Target, the RNase III domain of Neisseria meningitidis ribonuclease 3: HAAIQKKLGYAFRDISLLRQALTHRSHHAKHNERFEFVGDSILNYTVARMLFDAFPKLTEGELSRLRASLVNEGVLAEMAAEMNVGDGLYLGAGELKSGGFRRPSILADAMEAMFAAVSFDAD

Starting nanobody (VHH): EVQLVESGGGLVQPGGSLTLSCAASGFTISLNFMAWYRQAPGKKRELVAGILGRTGTGYMDSVKGRFTISRDNAKNSVYLQMNSLRAEDTAVYYCATSNLRDLNGNYVWGQGTLVTVSS

Computed backbone of the complex, before any changes:
């Protein structure tokens, strides 16, 4: 987990938060889905706030389209891949055998969950 | 200690091209939202282009198709390729970043680089 912390730019006080963020539901009951829920909100709020401030005359629909072009599953999966998040994932045997460590949805969810884990640890 | 330093501004004729660079120090850009803003005399600073990861990009309508934002994480740098420049693109261009976990919306700004599009 040292490599992931370095790429995040954050050293966890409670490493179990990072471990949970990297845990797919196929591996353990204490998995990352609730973290992903919070992380999705953090990312969407932060980008929405930036767009709102930067473009005071755009409609909600236009702002939503811009946000979607900036933050989406493909972008998050690519960021996770660049950090080698797939190597650090905890996957159940079936998911691992089917290549879950490369699956964009799993990578993106883990990325969101890690943002939430950092937020929880920094509080 | 966190710094953004822009370069590449200058005088260019209408229809010309220019590449702006932004070098970051004191932090790693790979997980940050990186953006180019610009401010023309007497106008508010406006977002020109933003990038998250390598492929999450967004542009203001007036520059879409003409400007391309990109990043090089190995060089910790962000670029703005500006093509088909127009007089209305004249402005001071600023590199900016926000940590996506900072809900207060704090930005780090560069000093800016002047782009003048004139005959």
């Amino acid at each position: 987990h040292a490599a992931i912390q370095k790429k995040l730019g954050y050293a966890f006080r409670d490493i179990s938060l990072l471990r949970q963020a990297l845990t797919h539901r196929s591996h353990h009951a204490k998995h990352n889905e609730r973290f992903e829920f919070v992380g999705d909100s953090i990312l969407n709020y932060t980008v929405a706030r930036m767009l709102f401030d930067a473009f005071p005359k755009l409609t909600e629909g236009e702002l939503s389209r811009l946000r979607a072009s900036l933050v989406n599953e493909g972008v998050l999966a690519e960021m996770a891949a660049e950090m080698n998040v797939g190597d650090g994932l905890y996957l159940g045997a079936g998911e691992l055998k089917s290549g879950g460590f490369r699956r964009p949805s799993i990578l993106a969810d883990a990325m969101e969950a890690m943002f939430a884990a950092v937020s929880f640890d920094a509080d | 200690e966190v710094q953004l330093v822009e370069s590449g501004g200058g005088l260019v004729q209408p229809g010309g091209s220019l590449t702006l660079s932004c070098a970051a120090s004191g932090f790693t850009i790979s997980l940050n939202f990186m953006a180019w803003y610009r401010q023309a005399p007497g106008k508010k600073r406006e977002l020109v282009a933003g990038i998250l990861g390598r492929t999450g990009t967004g542009y203001m309508d007036s520059v879409k198709g003409r400007f391309t934002i990109s990043r090089d994480n190995a060089k910790n740098s962000v670029y703005l390729q500006m093509n088909s420049l127009r007089a209305e693109d004249t402005a001071v261009y600023y590199c900016a970043t926000s940590n996506l976990r900072d809900l207060n919306g704090n930005y780090v700004w560069g000093q800016g680089t002047l782009v003048t599009v004139s005959s």

The site is mostly helical and hydrophobic. The binder's CDR1 and CDR3 reach target L8, M111 and F115 and the helix bearing T46 and M50. CDR2 lies against target V75 and M79, beside an acidic edge formed by E78 and E82.

Nothing here is measured: all structures and effects come from computational prediction. Each mutant is compared with the parent, the best design so far. Numbering runs sequentially along each chain and follows no antibody scheme.

## Mutant 1: L31A/R101F/G105L

In CDR1, L31 rests on target L8, M83 and M111. In CDR3, R101 lies against target F115 and V118, while G105 has no stable contact. Together, the substitutions are expected to enhance affinity, and this mutant becomes the parent.

F101 settles among target L8, M111, M114 and F115, partly where the smaller A31 has withdrawn, and L105 reaches target T46, R49 and M50. An aromatic ring plausibly suits this nonpolar patch better than a charge, though the three effects cannot be separated.

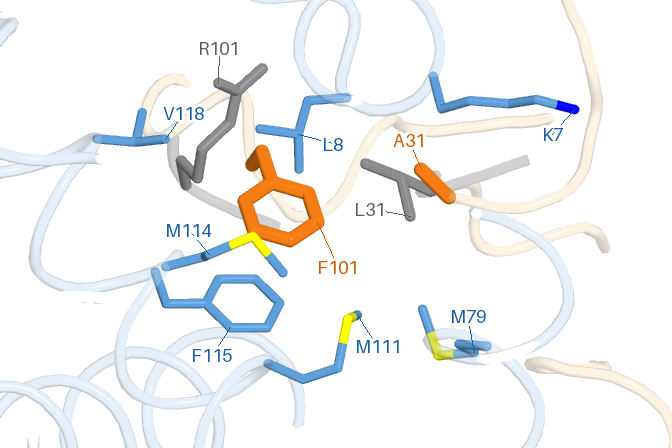
R101F and L31A near target L8, M111 and F115, with old side chains gray, new ones orange and target residues blue. Dashes in these pictures mark polar contacts in a single prediction; only those that persist from model to model count as bonds in the text.

## Mutant 2: N99D

N99 in CDR3 hydrogen-bonds to the backbone of target L8. With aspartate, predicted affinity is about the same, so the parent stays.

D99 loses that bond and only grazes target T46. Either the bond is worth little or new packing, including binder T28 on target K7, compensates.

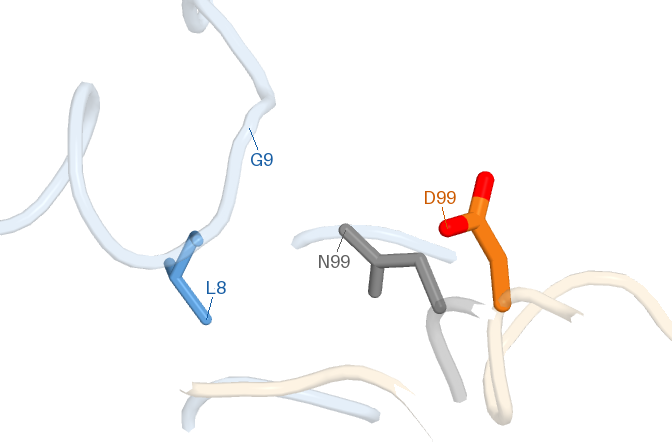
N99D beside target L8 and G9.

## Mutant 3: T55N

T55 in CDR2 touches target E78 and hydrogen-bonds to it through both backbone and side chain. The calculation is indifferent to the substitution, which is set aside.

N55 has fewer interactions but still hydrogen-bonds to target E78, which may be enough here.

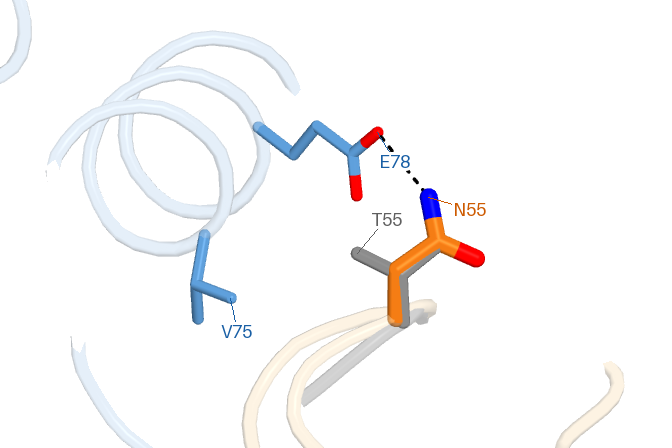
T55N beside target V75 and E78.

## Mutant 4: A31I/G53I/T55N

Binder A31 brushes target K7, L8, M79 and M83. In CDR2, G53 skims target V75, E78 and M79, and T55 bonds to E78. This combination is predicted to weaken binding and is dropped.

Both isoleucines pack against target M79 and E82, but binder R71 loses its salt bridge to E82, and binder R54 and T57 lose backbone hydrogen bonds. Since T55N alone is neutral, bulk at 31 or 53 probably displaces the loops.

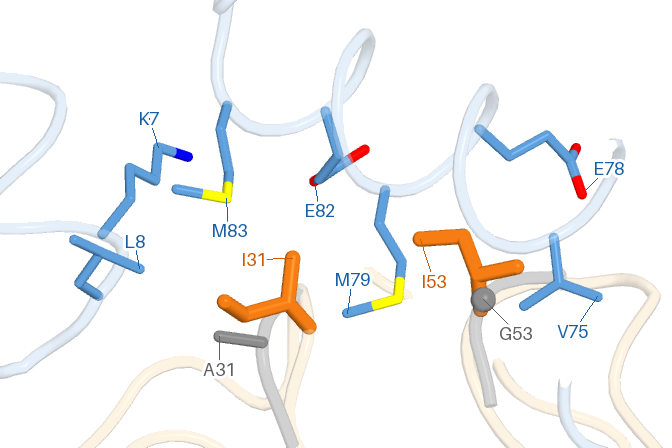
A31I and G53I among target V75, E78, M79, E82 and M83.

## Mutant 5: G58V

G58 in CDR2 makes only glancing contact with target L66, S69 and L70. Valine is predicted to strengthen binding and is carried forward.

V58 packs against both target leucines, and binder L52 replaces F33 on target L70. A small branched side chain likely buries nonpolar surface that glycine leaves open, outweighing a lost bond between the backbones of binder T57 and target S69.

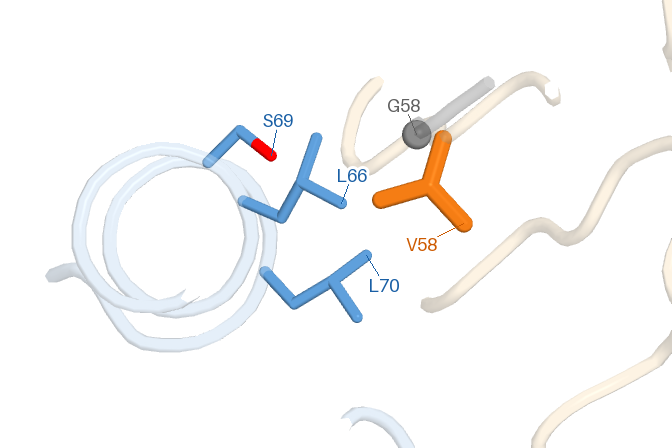
G58V beside target L66, S69 and L70.

## Mutant 6: T55S

Binder T55 both packs against target E78 and hydrogen-bonds to it. Serine is expected to make little difference, and the parent is kept.

S55 retains the hydrogen bonds without the packing, suggesting that threonine's methyl group is dispensable.

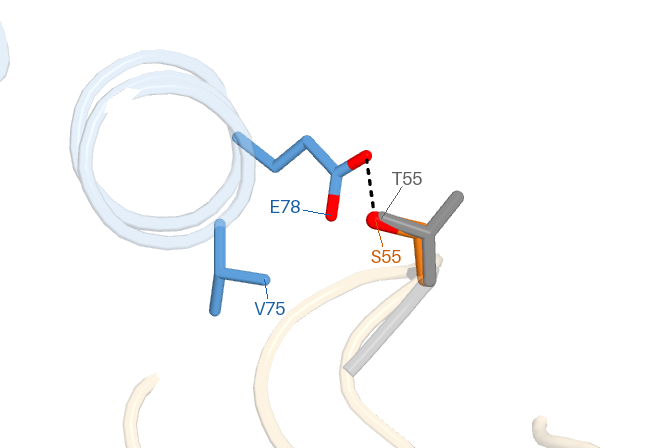
T55S beside target V75 and E78.

## Mutant 7: A31M/R54N/Y59S

Binder A31 lightly touches target K7, M79 and M83. In CDR2, R54 forms a salt bridge and a backbone hydrogen bond with target E78, and Y59 grazes target F55. Predicted affinity is probably lower, so the parent stands.

M31 reaches target L8, M111 and F115, N54 keeps only the backbone bond, and S59 remains peripheral. Methionine may crowd the patch that binder F101 occupies, but the other substitutions could also contribute.

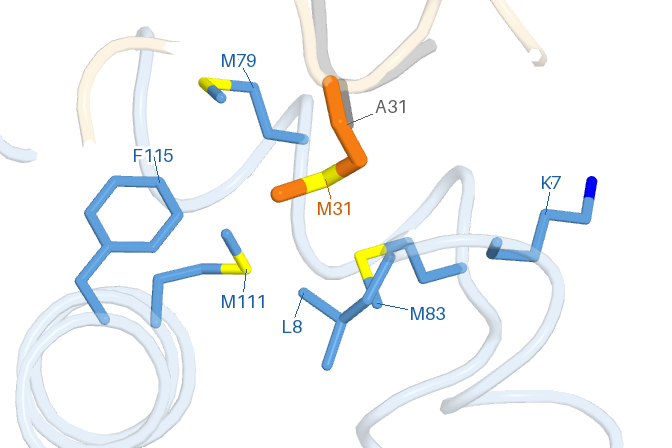
A31M among target L8, M79, M83, M111 and F115.

## Mutant 8: L52I/L103H/L105S

L52 in CDR2 sits on target L70, V75 and M79. In CDR3, L103 touches target I42, and L105 meets target T46 and R49. The calculation finds no clear difference, and none of the three is kept.

I52 has the same partners as leucine. S105 lets go of the target, while H103 hydrogen-bonds to target T46, so gains and losses may cancel.

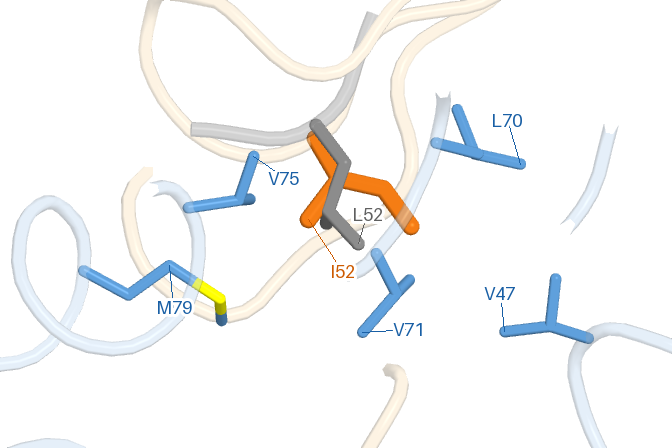
L52I among target V47, L70, V75 and M79.

## Mutant 9: S30V

S30 in CDR1 sits at the fringe of target M79, E82 and M83. Valine leaves predicted affinity essentially unchanged and is not adopted.

V30 packs against target K7, E82 and M83. These partly charged surroundings may offer little reward for a nonpolar group.

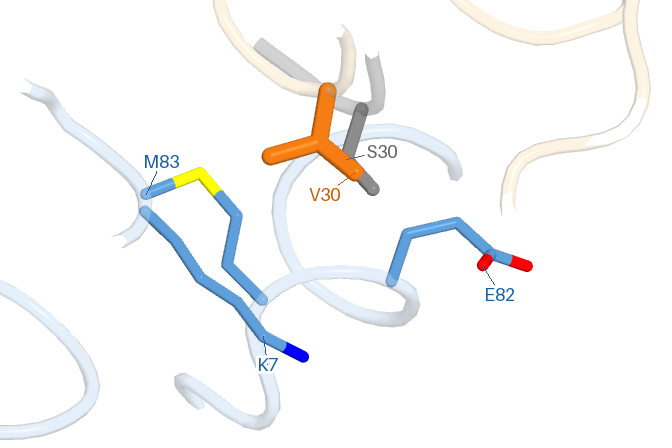
S30V beside target K7, E82 and M83.

## Mutant 10: S30V/T55S

In the parent, S30 skims target M79, E82 and M83, while T55 bonds to target E78. The pair is expected neither to help nor to hurt, and the parent remains.

V30 again adds packing and S55 preserves the hydrogen bonds. Two individually neutral substitutions show no sign of cooperating.

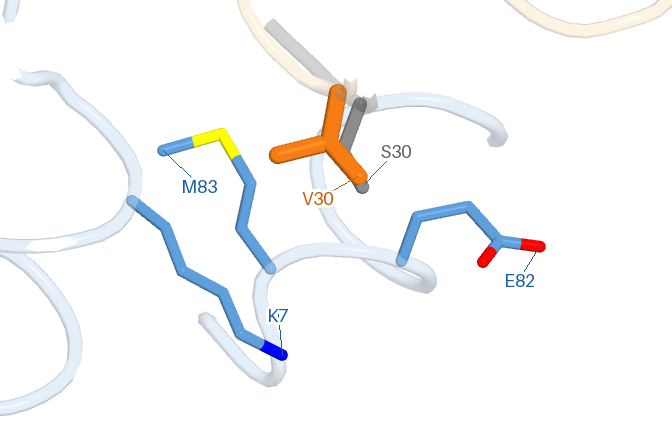
S30V near target K7, E82 and M83.

## Mutant 11: F101M/L103K

Binder F101 nestles among target L8, M111, M114, F115 and V118, and binder L103 touches target I42. Predicted binding holds roughly level, so neither substitution is retained.

M101 keeps target L8, F115 and V118 but loses both methionines, and K103 shifts to target Y45. A flexible hydrophobic residue seems adequate at 101, perhaps helped by new contacts from binder L100 to target L43 and T46.

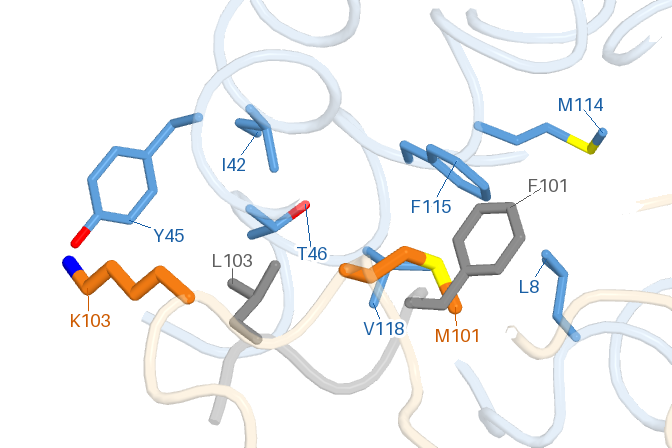
F101M and L103K with target L8, I42, Y45, F115 and V118.

## Mutant 12: T55S/Y107F

Binder T55 bonds to target E78, while Y107 in CDR3 scarcely reaches target M50. This mutant is slightly favored by the calculation and becomes the parent.

F107 now packs against target M50, and S55 keeps its bonds to target E78. Because T55S alone is neutral, the gain likely comes from Y107F, whose ring may sit better on methionine without the hydroxyl.

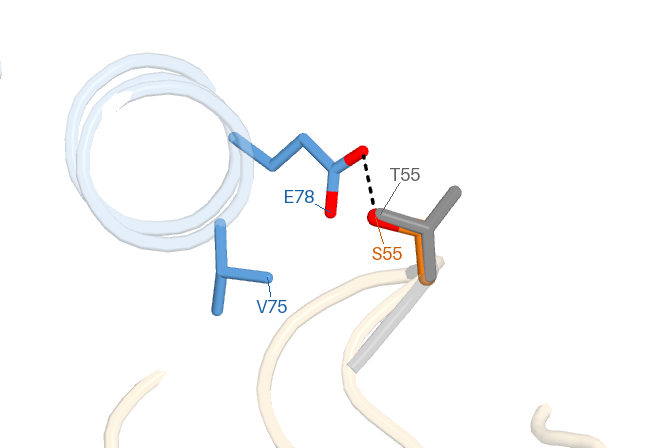
T55S near target V75 and E78.

## Mutant 13: S55R/N99D

Binder S55 hydrogen-bonds to target E78, and binder N99 to the backbone of target L8. Replacing both is expected to reduce affinity, and the parent stays.

R55 gains a salt bridge to target E78, but D99 has no lasting contact and binder F101 slips off target L8. N99D is neutral in an earlier parent, so the bulky arginine or the pairing is the likelier cause. A new salt bridge need not bring a net gain.

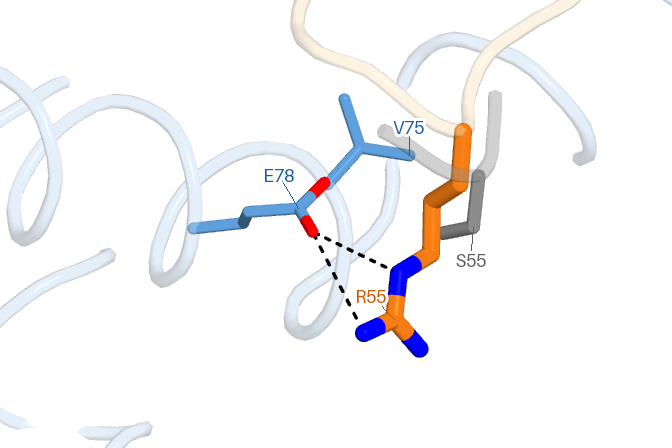
S55R beside target V75 and E78.

## Mutant 14: S30H/T57H

Binder S30 lies loosely by target M79, E82 and M83, and T57 in CDR2 brushes target S69 and L70. The two histidines are disfavored by the calculation and are discarded.

H30 hydrogen-bonds to target E82 while binder N73 loses its bond to that residue, and the H57 backbone bonds to target S69. These contacts do not clearly explain the decline.

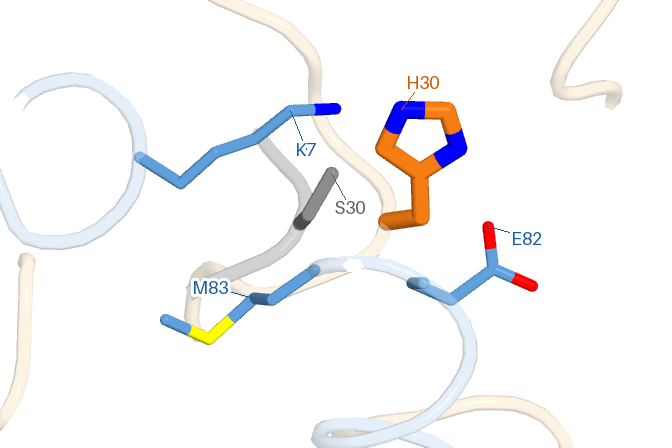
S30H beside target K7, E82 and M83.

## Mutant 15: S30V/R54S/S55T

In this parent, R54 contacts target E78 and forms a salt bridge with E82. Binder S55 bonds to target E78, and S30 grazes target M79, E82 and M83. Predicted affinity hardly moves, leaving the parent in place.

S54 keeps its backbone bond to target E78 and hydrogen-bonds to E82, while V30 and T55 add packing. A neutral donor can apparently stand in for the positive charge in this setting.

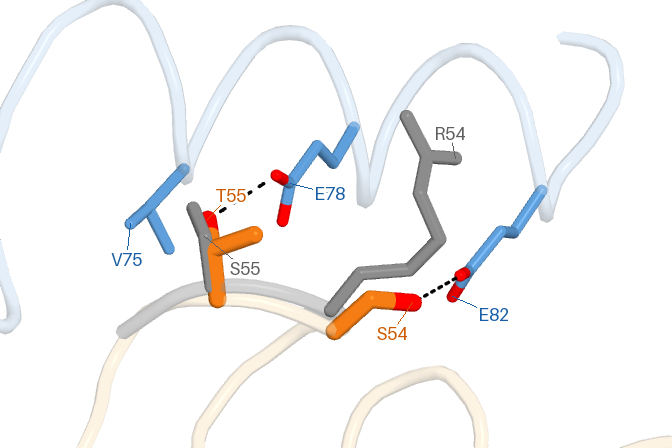
R54S and S55T with target V75, E78 and E82.

## Mutant 16: G56M/F101L

G56 in CDR2 lightly contacts target S69, L70, V75 and E78, and binder F101 lies on target L8, M111, M114 and F115. The double substitution is predicted to weaken binding greatly and is rejected.

M56 presses onto target S69, L70 and V75, while binder L52 loses target V75 and M79. L101 gives up target M111 and M114. Mutant 11 tolerates a similar loss, which points toward disruption of CDR2 by M56, although neither substitution is tested alone.

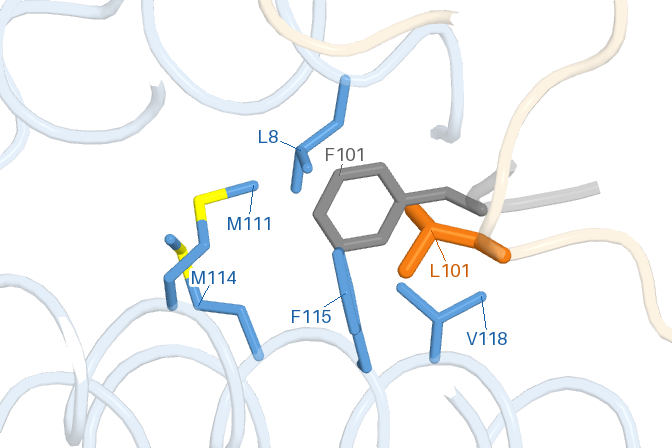
F101L among target L8, M111, M114, F115 and V118.

## Mutant 17: S55L/N99M/F107V

Binder S55 and N99 hydrogen-bond to target E78 and L8 respectively, and binder F107 rests on target M50. The set is expected to hurt, so the parent is retained.

L55 touches target E78 without bonding, M99 and V107 make no stable contact, and binder L105 loses target T46 and R49. The cost may be shared between lost hydrogen bonds and lost packing.

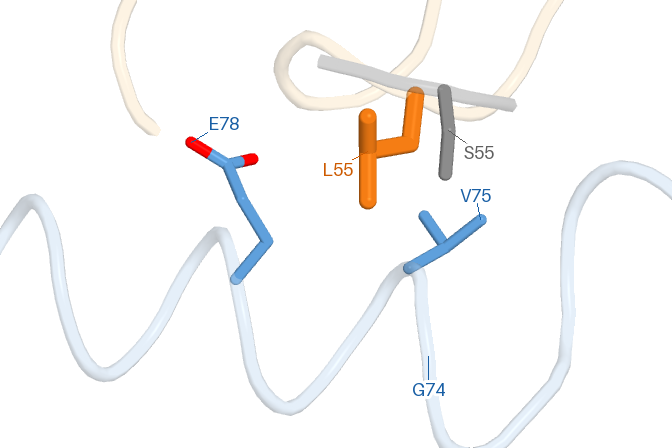
S55L beside target G74, V75 and E78.

## The final design and what the target wants

Mutant 12 is the best overall. It carries L31A/T55S/G58V/R101F/G105L/Y107F, its interface is confidently modelled, and its predicted affinity is far higher than that of the starting nanobody.

Final sequence: EVQLVESGGGLVQPGGSLTLSCAASGFTISANFMAWYRQAPGKKRELVAGILGRSGTVYMDSVKGRFTISRDNAKNSVYLQMNSLRAEDTAVYYCATSNLFDLNLNFVWGQGTLVTVSS

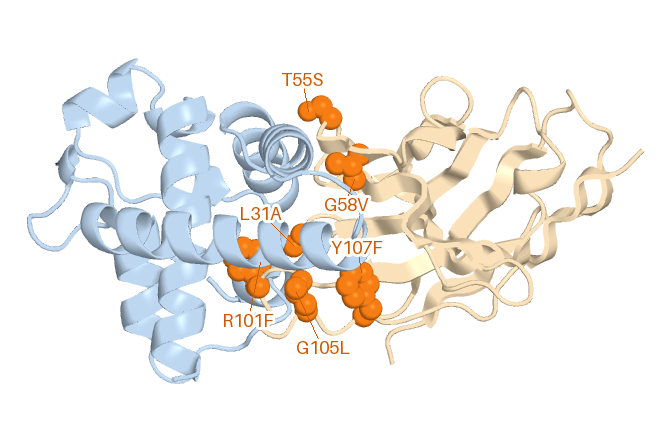
The final complex, with the target pale blue, the binder pale orange and side chains that differ from the start as orange spheres.

The predictions favor broad hydrophobic coverage of the target's helices. In CDR3, that means a large nonpolar residue at 101 against target L8, M111, M114 and F115, with leucine at 105 and phenylalanine at 107 joining binder F33 around target M50. In CDR2, it means leucine or isoleucine at 52 against target V75 and M79, and valine at 58 against target L66 and L70, the only gain shown by a lone substitution. Framework L47 extends the coverage to target A54 and F55.

At the target's acidic E78 and E82, the predictions favor hydrogen-bond donors: serine, threonine or asparagine at binder position 55, and arginine or serine at 54. Positions 30 and 103 accept some variation without benefit.

The calculation leans toward small residues at binder positions 31, 53 and 56, and away from arginine or leucine at 55 and paired histidines at 30 and 57, though these cautions all come from combined substitutions. Bulk that makes new contacts while dislodging established ones is best avoided.